The binding site on spastin posed a mixed chemical problem: its helices presented aromatic and aliphatic side chains close to both acidic and basic ones. A binder had to cover the nonpolar surface while accommodating the charges around it. The starting design was a 119-residue nanobody, numbered here sequentially along its chain, as is the target.

Target sequence: MGSMEAERVRVFHKQAFEYISIALRIDEDEKAGQKEQAVEWYKKGIEELEKGIAVIVTGQGEQCERARRLQAKMMTNLVMAKDRLQLLE

Starting nanobody: QVQLQESGGGLVQAGGSLRLSCAASGITLSDYDGAWYRQTPGKQRERIAIIYKSGSTRYVDSVKGRFTISRDDAKNTMYLQMNSLIPEDTAVYYCNLETFEDGDVTQFWGRGTQVTVSS

Structure prediction before any mutation:
Amino acid sequence: MGSMEAERVRVFHKQAFEYISIALRIDEDEKAGQKEQAVEWYKKGIEELEKGIAVIVTGQGEQCERARRLQAKMMTNLVMAKDRLQLLE
Amino acid sequence: QVQLQESGGGLVQAGGSLRLSCAASGITLSDYDGAWYRQTPGKQRERIAIIYKSGSTRYVDSVKGRFTISRDDAKNTMYLQMNSLIPEDTAVYYCNLETFEDGDVTQFWGRGTQVTVSS
């Protein structure tokens, strides 16, 4: 069964979402002068996205299929986060 | 039926200026972060400028001071003013709209417009 792998993907996605949301809020407030903090949060989120994408989900069934669809969304999120980080660095 | 249509590209001599436009239909531009990307053959697309929903802007270092992103909400159009152009700015330029909500990225892309800067 792949349910343990599917749960790991969901945990990485949740953690990445939290970090990237923090980064986005700081990033948008350019006048606060905190872009170094936004960079740190983007890097943390990118790390969690990469971990989630790397999970091997081989099981069958809806739980595993949803996890693989979530990994695809995480790939799109990863591209977005890297693009935002590039503008700050 | 969301559509983004770029215009204003073309051939220009080094030192010159161009203004790119991105007209949006089927959506309200100000509900999204707006961005300009550029791409040269054999390289990945690079985001060079962003205008946030709030109106704040950011740029990569290679275009700071030369390029200005802006938005006209009444015309539902985003712009990139490009001054002091150099041959290294030669690329296909794409407009992009993006939002990130509840762990989902939603993006729309234009078809691109060629900018060629001759020495």

All structures and outcomes were computed, and none was confirmed by experiment. Each mutant carried one replacement in the binder and was compared with the baseline, the best design up to that point.

When F100->I was modeled in CDR3, the complex was destabilized. The phenylalanine had lain against target F17, I20, L24 and M80, whereas isoleucine reached only L24 and M80. Binder I50 also lost its contact with target R84. The smaller, branched side chain probably could not span this nonpolar patch, and F100 was retained.

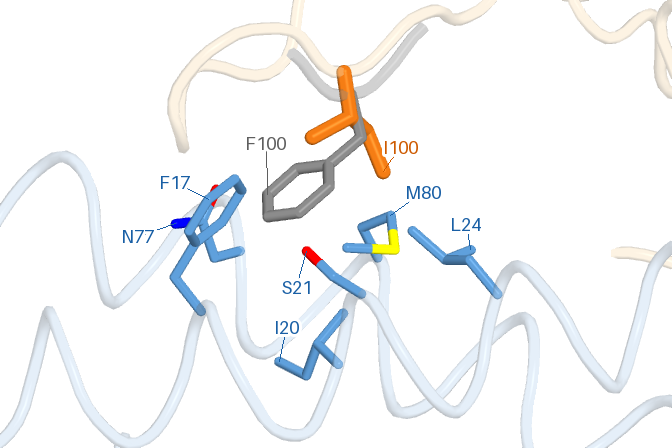
F100->I near target F17, I20, L24 and M80, with the old side chain in gray, the new one in orange and target residues in blue. These views use one predicted model apiece and draw its polar contacts as dashes; the description keeps to bonds found in a majority of the models.

The D104->E mutant, also in CDR3, was no different from the baseline in predicted binding. Both acids rested against target K73 and formed a salt bridge with it, so the extra methylene appeared tolerable in this setting. The replacement was not kept.

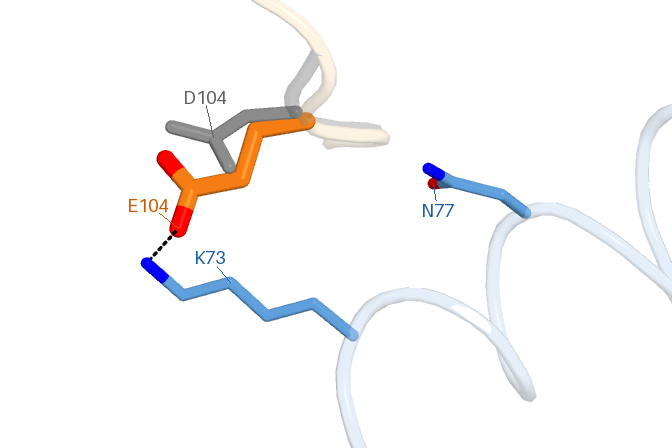
D104->E beside target K73 and N77.

For F100->Y, predicted binding improved. Tyrosine preserved the ring contacts with target F17, I20, L24 and M80, and the backbone of binder G103 gained a hydrogen bond to target H13. The added hydroxyl had no evident partner, so the benefit may have come from a small adjustment of the loop. This mutant became the baseline.

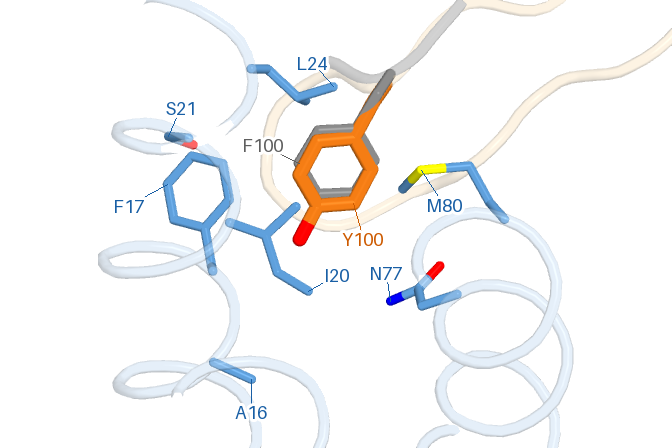
F100->Y among target F17, I20, L24 and M80.

With Y100->H introduced, the predicted affinity fell sharply. Like isoleucine, histidine touched target L24 and M80 but missed F17 and I20. Binder D33 and I50 also lost their packing against target R84. A smaller, more polar ring seemed a poor cover for the patch, and Y100 stayed.

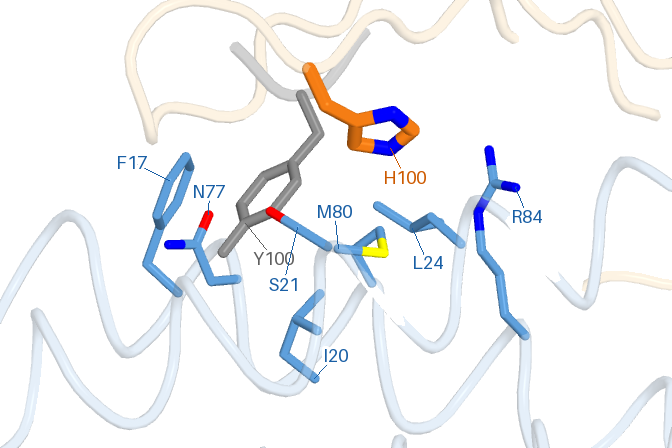
Y100->H with target F17, I20, L24 and M80.

Modeled engagement of the target was essentially unchanged by S54->T in CDR2. Serine had hydrogen-bonded to target E28 through both its backbone and its side chain, while threonine only rested against it. These bonds apparently contributed little net stability, and the baseline stood.

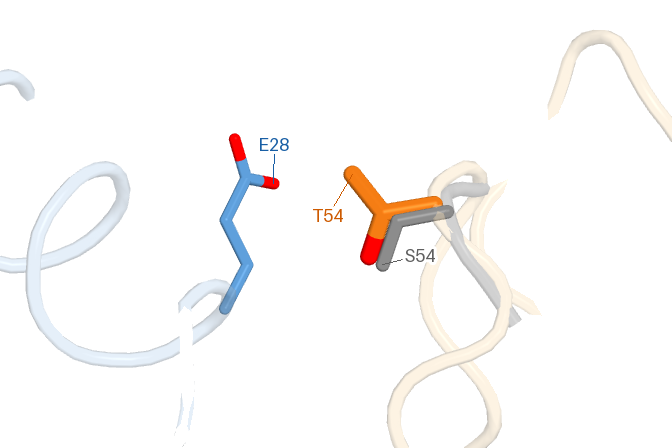
S54->T next to target E28.

When K53->R was modeled in the same loop, the stability of the complex was about the same. Either basic side chain only grazed target E28, without forming a salt bridge. The replacement was set aside.

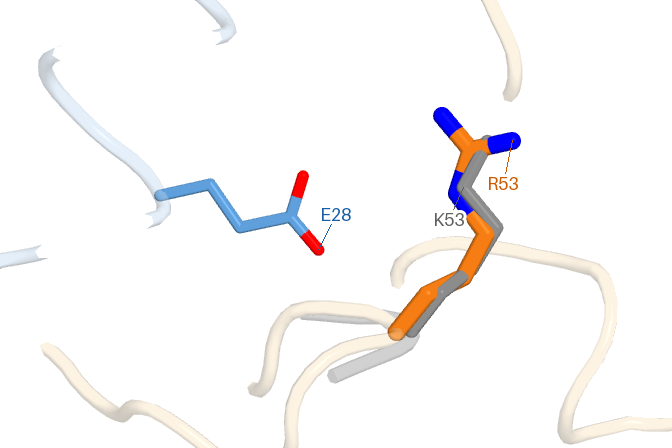
K53->R near target E28.

The D102->R mutant was predicted to bind about as well as the baseline and was not adopted. This CDR3 position made only marginal contact with target H13 and F17 before and after, which probably explained why even a charge reversal was tolerated.

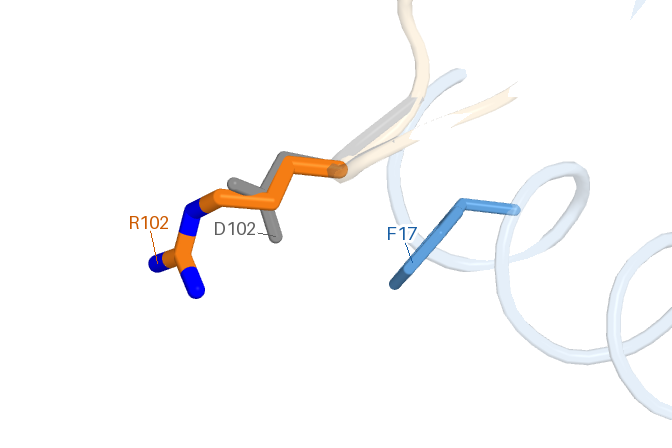
D102->R near target F17.

For D33->L in CDR1, predicted binding deteriorated greatly. Aspartate had formed a salt bridge with target R84, although it also lay near the like charge of target E28. Leucine still touched R84 but could not pair with its charge. Binder I50 lost contact with R84, and binder S54 lost its hydrogen bonds to E28. Because S54->T had shed those bonds harmlessly, the missing salt bridge was the likelier cause. D33 was retained.

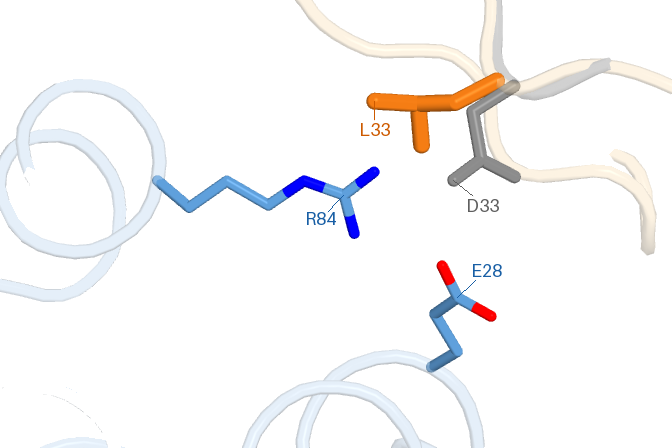
D33->L with target E28 and R84.

With Y100->T introduced, the predicted affinity dropped steeply. The model could not place this mutant on the target reliably, so its contacts could not be interpreted. A short, polar side chain presumably could not replace the ring that had covered target F17, I20, L24 and M80. The baseline was unchanged.

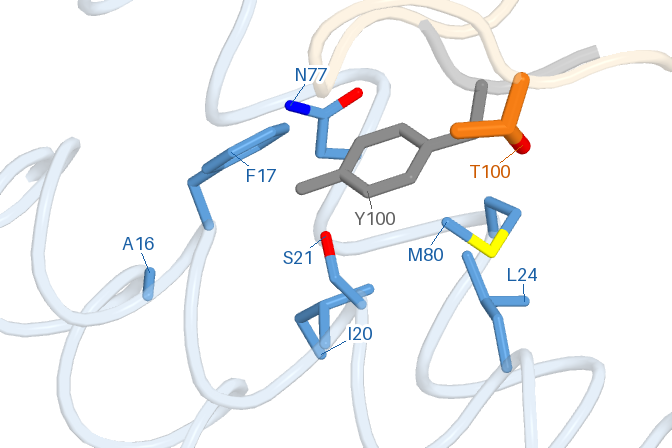
Y100->T and target F17, I20, L24 and M80.

Modeled engagement weakened with V105->L in CDR3. Valine had contacted target T76, N77 and M80, and leucine kept T76 and M80 but lost N77. Binder E98 also came away from target M80, and binder Y52 lost its packing against target D27. The longer aliphatic chain seemed to fit less well against this helix, and it was discarded.

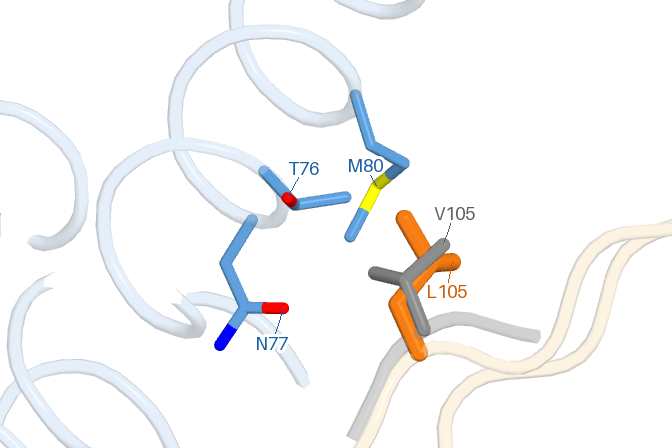
V105->L against target T76, N77 and M80.

When D102->N was modeled, the complex was neither stabilized nor destabilized appreciably. The neutral amide, like the acid, scarcely reached target H13 and F17, again suggesting that charge mattered little here. D102 remained.

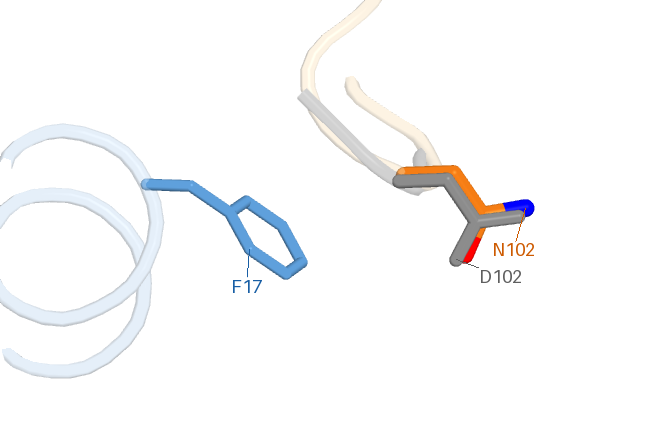
D102->N near target F17.

The G103->S mutant in CDR3 was predicted to be a weaker binder than the baseline. Serine kept the backbone hydrogen bonds to target H13 and N77 and added a contact with target F17, so the contacts did not explain the loss. The loop may have needed a backbone conformation that glycine adopts more easily. Glycine was kept.

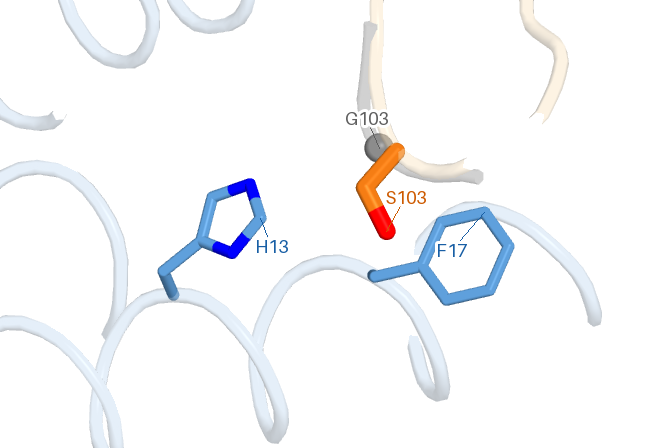
G103->S beside target H13 and F17.

For S56->V in CDR2, predicted binding stayed about level. Serine had hydrogen-bonded to the backbone of target E28 and touched target E30, whereas valine simply leaned on both. Binder S54 traded its existing hydrogen bonds with E28 for one to the E28 backbone, and binder Y52 gained contact with target R84. This acidic edge seemed to accept several arrangements, and the baseline did not change.

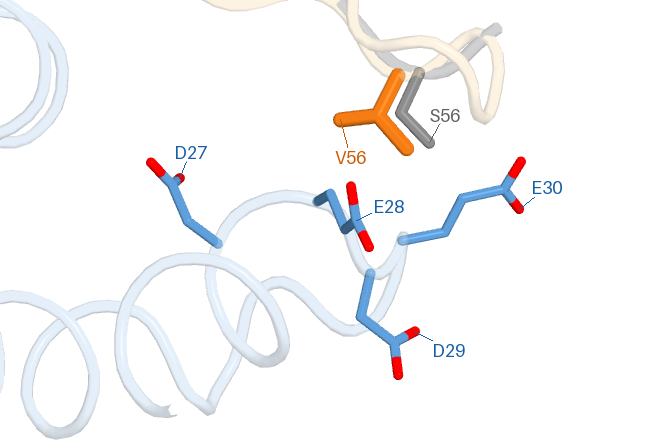
S56->V alongside target D27, E28 and E30.

With V105->F introduced, the predicted affinity rose. Phenylalanine kept target N77 and M80, exchanged T76 for I20, and formed a backbone hydrogen bond to N77. Binder D104 gained hydrogen bonds to target H13 and N77, and binder Q107 reached M80, although D33 and I50 lost their packing against target R84. The flat ring probably bridged the helices bearing I20 and M80 and seated the loop more closely. This mutant, carrying Y100 and F105, became the baseline.

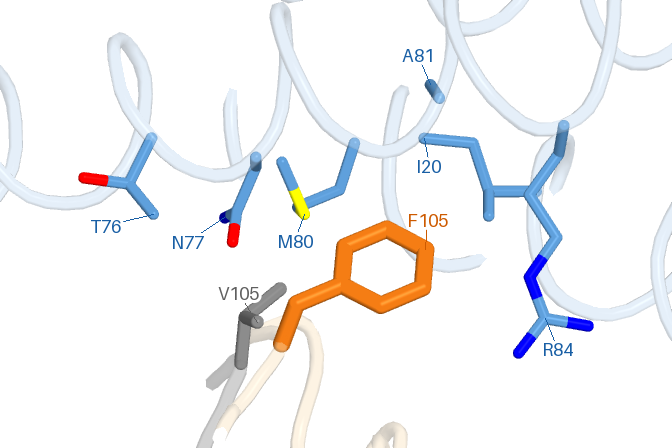
V105->F among target I20, T76, N77 and M80.

Modeled engagement declined sharply when D104->E was made on this baseline. Aspartate now hydrogen-bonded to target H13 and N77 while resting against K73. Glutamate formed a salt bridge with K73 but lost both hydrogen bonds. The same replacement had been neutral alongside V105, suggesting that side-chain length mattered once the shorter acid had these partners. D104 was retained.

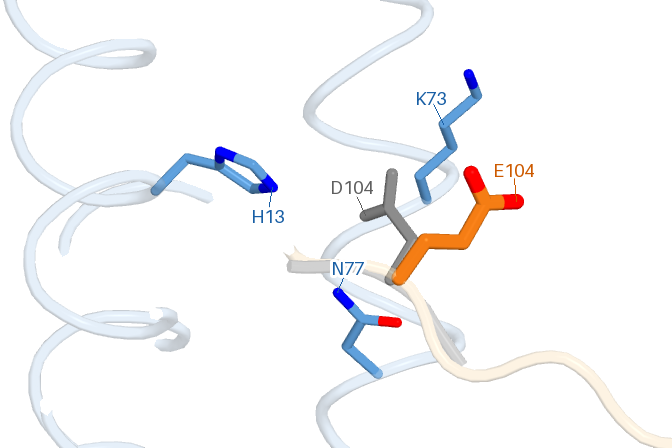
D104->E with target H13, K73 and N77.

When Q107->N was modeled in CDR3, the complex was greatly stabilized. Both amides contacted target M80, and binder E98 gained a contact with that methionine. The shorter side chain may have let neighboring residues settle around M80, but so small a change in contacts did not account for the size of the effect. N107 joined Y100 and F105 in the baseline.

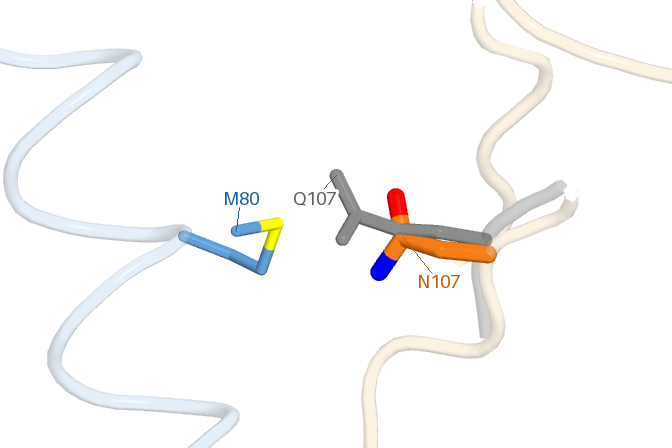
Q107->N next to target M80.

The F105->Y mutant was predicted to bind far more weakly than the baseline. Phenylalanine now sat among target I20, L24, N77, M80 and A81, while the tyrosine mutant yielded no trustworthy docked structure. A hydroxyl may have been too bulky or too polar for this largely nonpolar recess. F105 stayed.

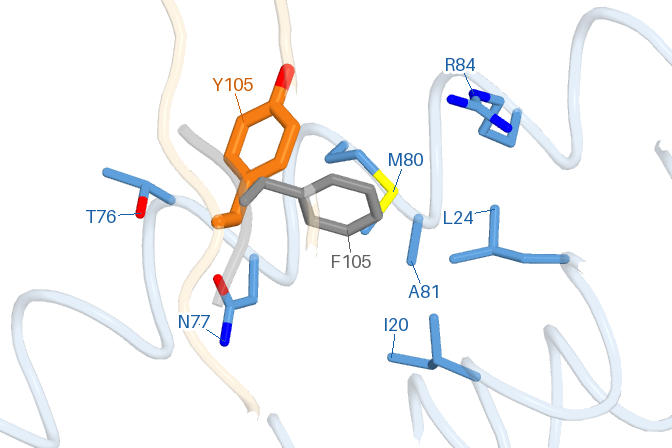
F105->Y and target I20, L24, N77, M80 and A81.

For F105->L, predicted binding deteriorated greatly. Leucine touched only target T76 and M80, giving up I20, L24, A81 and the contacts with N77. Binder D104 lost its hydrogen bond to target H13, and its new salt bridge with target K73 evidently did not compensate. Hydrophobicity without the shape and reach of the ring seemed insufficient, and the mutant was rejected.

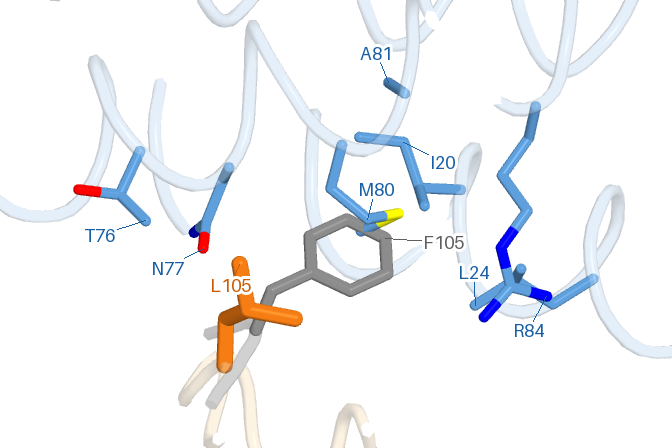
F105->L with target I20, L24, T76, M80 and A81.

The best design overall was F100->Y/V105->F/Q107->N. It was predicted to bind far better than the starting nanobody, and its interface was modeled with confidence.

Final nanobody: QVQLQESGGGLVQAGGSLRLSCAASGITLSDYDGAWYRQTPGKQRERIAIIYKSGSTRYVDSVKGRFTISRDDAKNTMYLQMNSLIPEDTAVYYCNLETYEDGDFTNFWGRGTQVTVSS

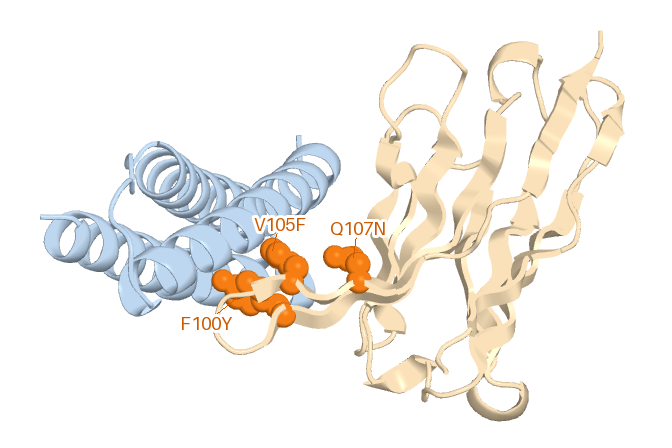
The final complex, with the target in pale blue, the binder in pale orange and the side chains that differ from the start as orange spheres.

The predictions favored two aromatic side chains in CDR3 over the target's nonpolar surface. Binder position 100 needed a six-membered ring against target F17, I20 and L24, with tyrosine ahead of phenylalanine and with isoleucine, histidine and threonine all disfavored. Position 105 did best with phenylalanine among target I20, L24, N77, M80 and A81, and accepted neither tyrosine nor leucine without a predicted loss. Around these rings, the models favored glycine at 103 and aspartate at 104 for hydrogen bonding to target H13 and N77, and asparagine at 107 beside target M80.

At the charged border, the predictions favored keeping the acid at binder position 33 paired with target R84. Binder E98 also paired with R84, Y52 and R58 engaged target D27, and Y37 engaged target D83, but these positions were never varied. The replacements tried at binder positions 53, 54, 56 and 102 made little difference. The changes to avoid, according to the models, were shrinking either ring, adding a hydroxyl at 105, adding a side chain at 103, lengthening the acid at 104 once F105 was present, and making position 33 nonpolar.